The target is the 5'RNA triphosphatase A449R from Chlorovirus.

Target sequence: MATPKSFRDNLAEILKTHDFRTVELEFRLGFQAPGEFITNINKHVWTTAKEKLGTPAQELVMVDKYIRSTPGESSRYVVFPDGQGYWEHKKKVAKETTTGGKYGVRSAFSLERRENGKPPVSFRMQRTKYRTTFVKGPWKIDFTRVESIPATDRDCESTYEIEVELYDMFYLFEKELDIIIQEGNKLVQSIVM

Starting minibinder sequence: MAGLSEEEQIAEIEKFFEELKAERKRNPDLTARIAARRLQDFLKERFGLKGTSLNQDVYRSFSESVQDVIYAIMRWVWLLKLE

All structures and effects described here are computed rather than measured, with each predicted complex scored at its interface.

## Variant 1: R33Q

Q: What does R33Q, in binder helix 2, do to the starting design?

A: It is predicted to destabilize the complex, so the starting design remains the incumbent, the best so far. R33 rests against target E174, whereas glutamine only grazes target F173 and E174. A long, positive side chain probably suits this acidic neighbor better.

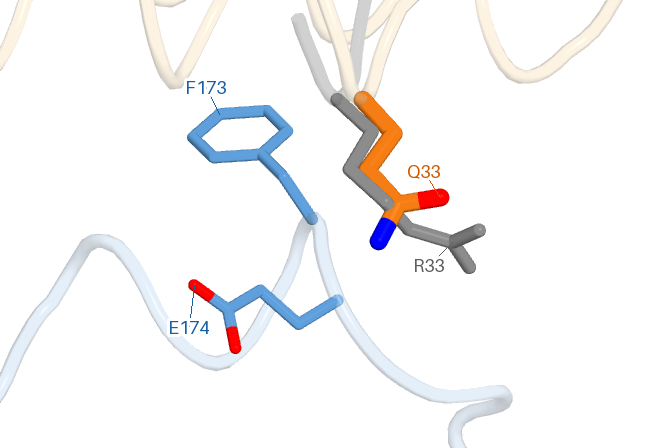
R33Q near target F173 and E174, with the old side chain gray, the new one orange and target residues blue. Each close-up shows one of several predicted models, with close polar atoms joined by dashes; the text goes by what most predictions agree on, which may be fewer bonds.

## Variant 2: A36S and L39M

Q: How do A36S and L39M, both in helix 2, fare together?

A: The pair scores below the incumbent and is dropped. Position 36 still meets target F173, and position 39 target F170, but binder R33 loses its packing against target E174. A polar hydroxyl or a more flexible methionine may suit these aromatic rings less well, though neither mutation is tested alone.

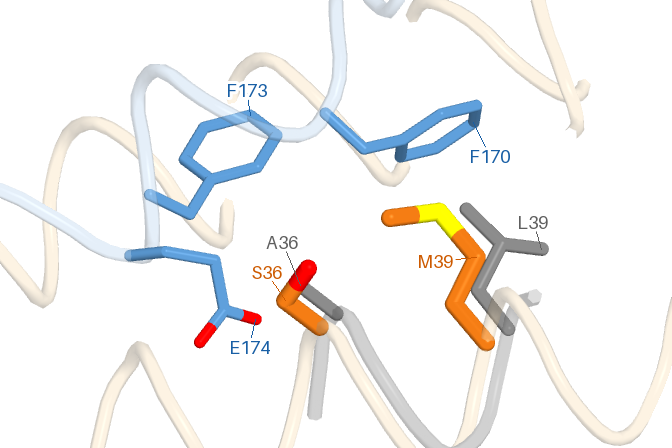
A36S and L39M with target F170, F173 and E174.

## Variant 3: V77I

Q: What follows from V77I, which adds one carbon in helix 4?

A: The mutation is predicted to be beneficial and is carried forward. Both side chains lie against target F173. Isoleucine keeps valine's branched, hydrophobic character while reaching farther, so it plausibly fills the space beside the ring more completely.

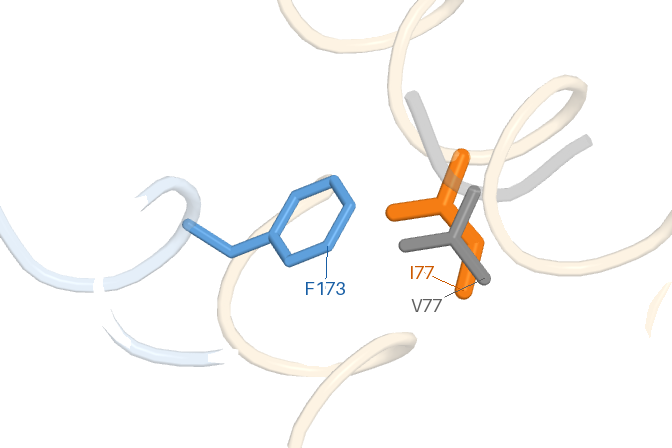
V77I beside target F173.

## Variant 4: R33E and Q40R

Q: What happens when R33E and Q40R rearrange the charges on helix 2?

A: This variant scores far below the incumbent and is discarded. R40 keeps glutamine's contact with target F170 and forms salt bridges to target D168 and E174. However, binder R37 loses its own bridge to E174, and binder N55 and Q56 lose hydrogen bonds to target Y167 and the L166 backbone, respectively. E33 also presses against E174, which R33 only brushes in this incumbent. Repulsion and competition between arginines could both contribute.

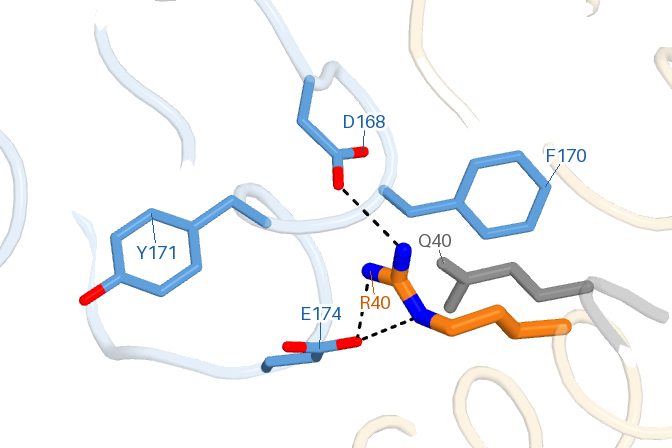
Q40R with target D168, F170, Y171 and E174.

## Variant 5: N55S

Q: How does N55S, in the loop before helix 3, compare with the incumbent?

A: It is predicted to be deleterious, so asparagine stays. Serine preserves both the hydrogen bond and the packing with target Y167. Yet binder Q56 and D57 no longer nestle against that tyrosine, and Q56 loses its hydrogen bond to the target L166 backbone. Asparagine may help position its neighbors, and new hydrogen bonds from helix 4 apparently do not compensate.

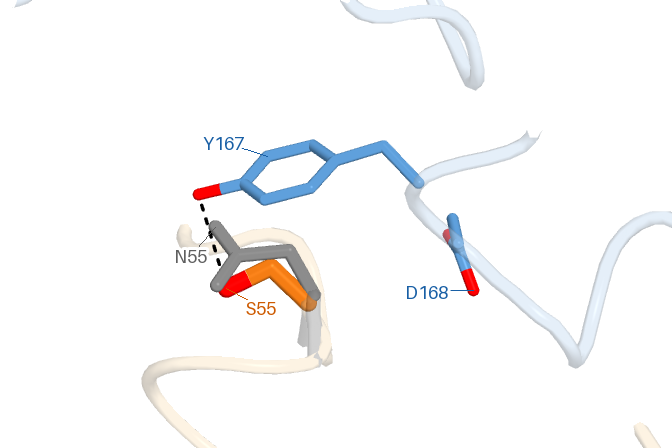
N55S near target Y167 and D168.

## Variant 6: Y71Q and L79N

Q: What is the effect of placing two amides in helix 4 with Y71Q and L79N?

A: Together they are predicted to stabilize the complex, and both join V77I in the incumbent. Q71 retains tyrosine's contact with target D19 and its hydrogen bond to the target F20 backbone, but gives up packing against F20 and R21. Binder Q67 now leans on target R21 and binder R75 on target T17, while binder Y59 loses its hydrogen bond to R21. A slimmer residue at 71 may let the helix settle differently. Position 79 has no lasting target contact before or after, but the credit cannot be divided.

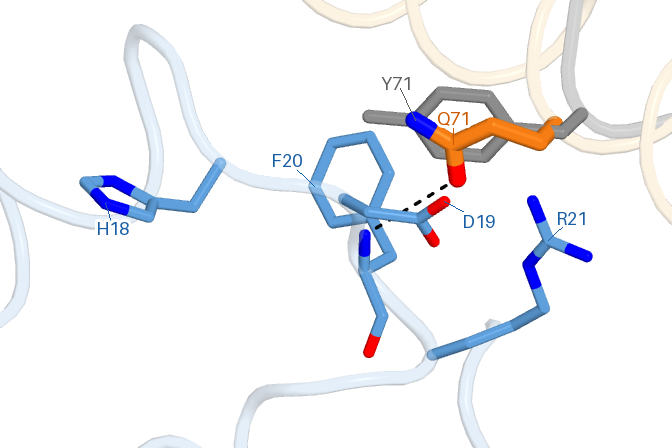
Y71Q with target H18, D19, F20 and R21.

## Variant 7: L54I and R75Q

Q: Where do L54I, in the loop before helix 3, and R75Q, in helix 4, leave the design?

A: It scores below the incumbent, and neither mutation is kept. R75 donates hydrogen bonds to the target backbone at L15, K16 and H18 and lies along target T17 and F20. The shorter glutamine merely skims this stretch. Since position 54 contacts target F170 either way, losing arginine is the likelier cause, though it is not isolated.

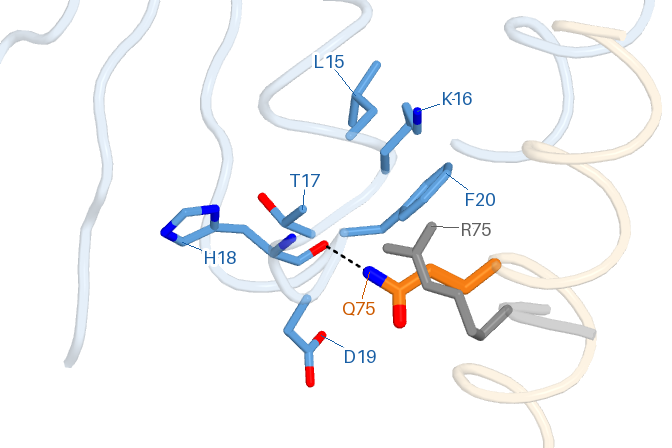
R75Q with target residues L15 through F20.

## Variant 8: W78Y

Q: What comes of exchanging aromatic residues in helix 4 with W78Y?

A: The exchange is predicted to be neutral, and the incumbent keeps tryptophan. W78 sits against target L15, F20, L172 and F173. Tyrosine reaches all but L172, while binder R75 stops packing against target T17. The smaller ring seems to cover enough of this hydrophobic patch.

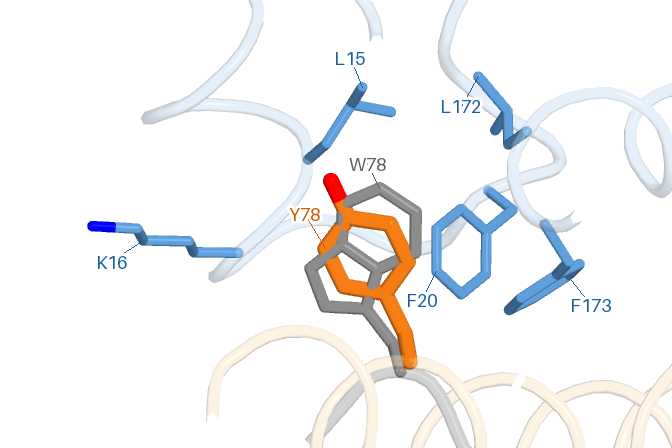
W78Y among target L15, K16, F20, L172 and F173.

## Variant 9: L43F and I77M

Q: How does the complex respond to L43F in helix 2 and I77M in helix 4?

A: The variant scores about level with the incumbent and is not adopted. Methionine takes over isoleucine's contact with target F173. L43 grazes target F170, whereas F43 has no steady target partner. Binder Q56 gains contacts with target D168 and M169, while packing is lost from binder R33 to target E174 and from binder L39 and Q40 to F170. These shifts may cancel.

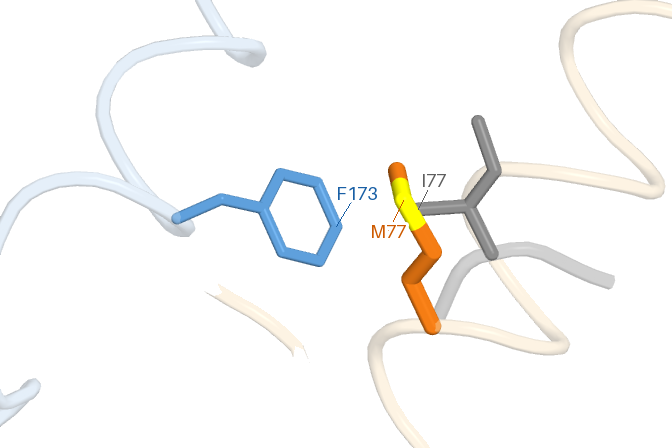
I77M beside target F173.

## Variant 10: L39W

Q: What does L39W do in helix 2?

A: It is predicted to destabilize the complex severely, so leucine stays. Tryptophan still reaches target F170, but binder M74 loses its packing there, as binder R33 does at target E174. Binder D68 also comes close to the like-charged target D19. The bulky indole probably disturbs the fit around F170.

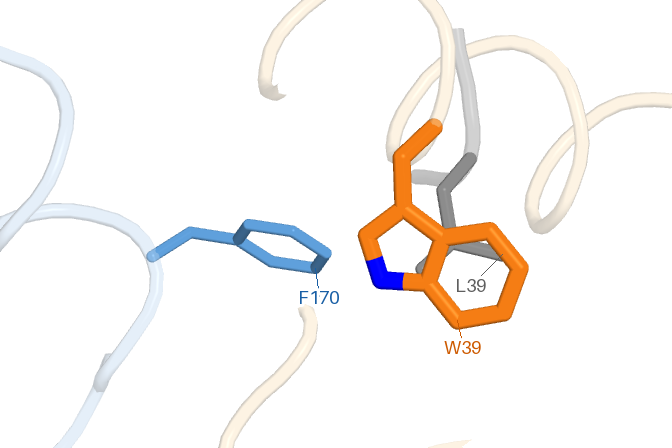
L39W beside target F170.

## Variant 11: Q67L

Q: How does Q67L, a hydrophobic substitution in helix 4, fare?

A: Leucine scores below the incumbent's glutamine and is set aside. Q67 lies against target R21, which leucine hardly reaches. Despite some new contacts from helix 4, binder Q56 and D57 lose hydrogen bonds to target Y167. A polar amide may be the better neighbor for arginine, although that does not explain the more distant losses.

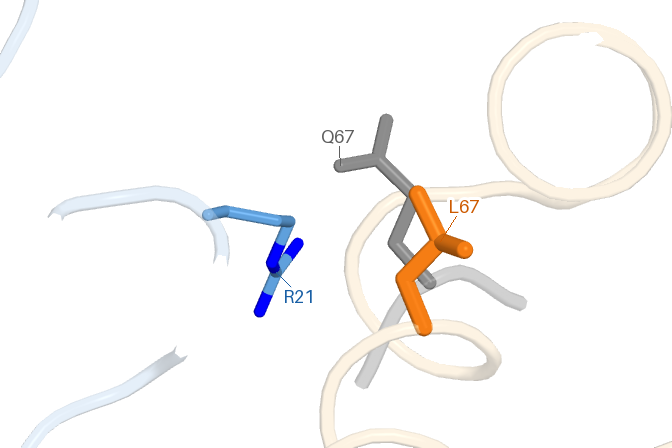
Q67L near target R21.

## Variant 12: R37K and N55Y

Q: What results from combining R37K in helix 2 with the loop mutation N55Y?

A: The combination is predicted to be neutral, leaving the incumbent in place. K37 loses arginine's salt bridge to target E174 and finds no steady replacement. Y55 trades asparagine's contacts with target Y167 for packing across target D168, M169 and F170. The broad ring may offset the lost bridge, but neither mutation can be called neutral by itself.

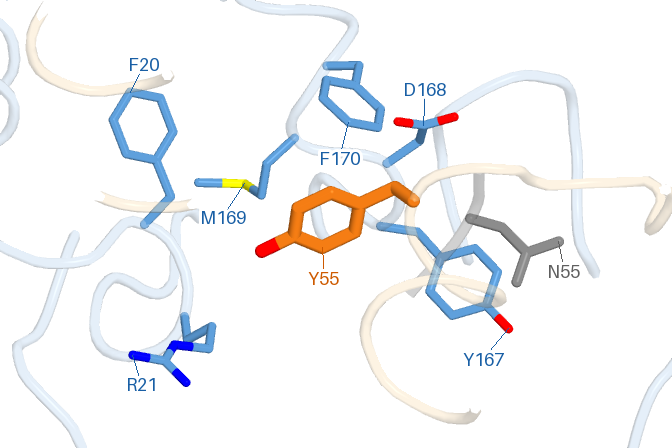
N55Y, with the old binder laid onto the new pose, near target F20, R21 and Y167 through F170.

## Variant 13: Q40M

Q: What happens when Q40M removes an amide from helix 2?

A: The mutation is predicted to be deleterious and is not retained. Methionine meets target F170 just as glutamine does, and binder R75 and L82 gain packing elsewhere, while binder D68 approaches target D19. These contacts give no clear explanation. Possibly glutamine better suits a site flanked by the acidic target residues D168 and E174.

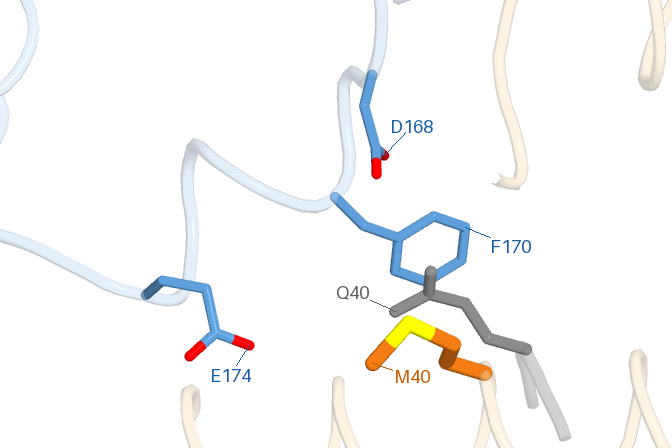
Q40M with target D168, F170 and E174.

## Variant 14: Q40F

Q: How does Q40F, an aromatic ring at the same position, compare?

A: It scores far below the incumbent, which keeps glutamine. Contact with target F170 persists, but the bonding around target Y167 is rearranged: binder N55 and Q56 lose hydrogen bonds to it, while binder D57 gains one. A rigid ring may add crowding to the loss of polarity it shares with methionine.

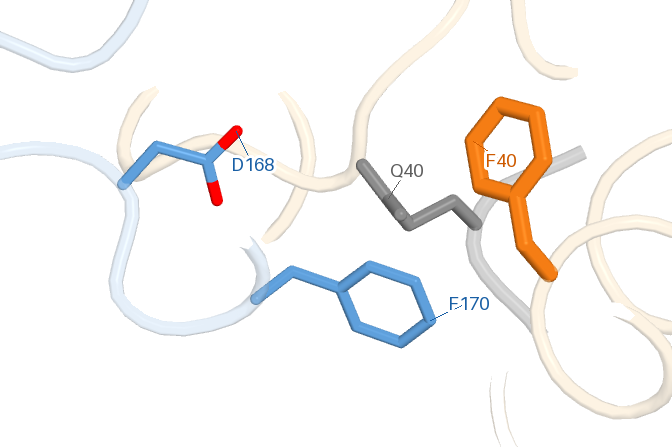
Q40F near target D168 and F170.

## Variant 15: A32R

Q: What does lengthening a helix 2 side chain with A32R do?

A: The result scores about the same as the incumbent and is not carried forward. Arginine lies against target F173, which alanine scarcely reaches. Binder L82 gains contacts with target K175 and E176, while binder R75 loses its packing against target T17. The cost of ordering a long, charged side chain may balance the added contact.

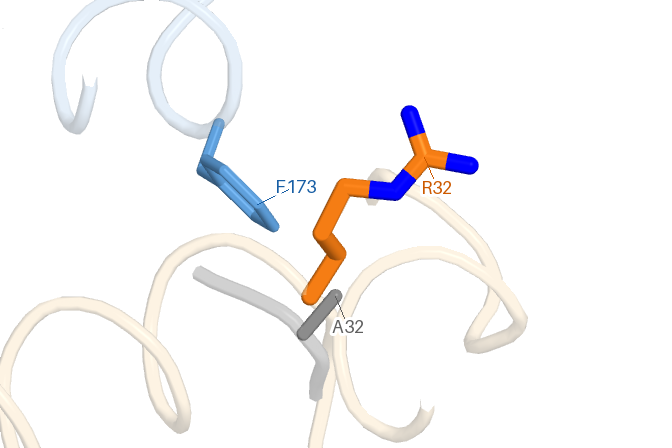
A32R beside target F173.

## The final design

The best design overall is variant 6, carrying Y71Q, V77I and L79N. It scores far above the starting design, and its interface is predicted with confidence.

Final sequence: MAGLSEEEQIAEIEKFFEELKAERKRNPDLTARIAARRLQDFLKERFGLKGTSLNQDVYRSFSESVQDVIQAIMRWIWNLKLE

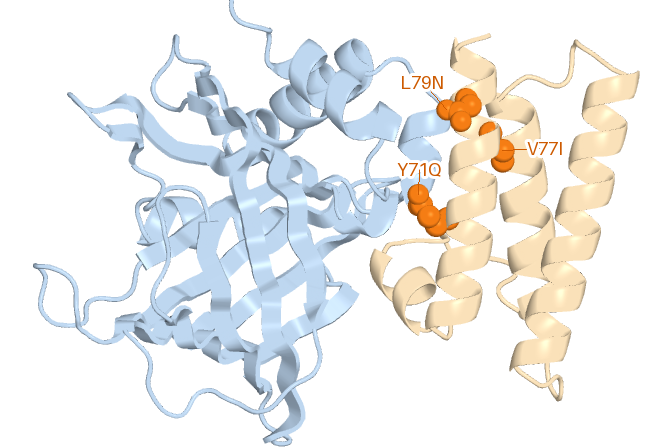
The final complex, with the target pale blue, the binder pale orange and the side chains changed by Y71Q, V77I and L79N as orange spheres.

The predictions favor hydrophobic cover for the target's F20, F170 and F173, supplied by binder A36, L39, L54, M74, I77 and W78. Isoleucine is preferred to valine at 77, and either tryptophan or tyrosine serves at 78.

Around that core, they favor polar side chains. Binder R75 and Q71 hydrogen-bond to the target backbone between L15 and F20, binder Q67 and D68 meet target R21, and binder N55, Q56 and D57 engage target Y167. Arginines at binder positions 33 and 37 complement target E174.

The predictions argue against large aromatics at binder positions 39 and 40, nonpolar replacements for Q40 or Q67, and shorter side chains at 33 or 55. A mutation that keeps its own contact can still score lower when its neighbors lose theirs.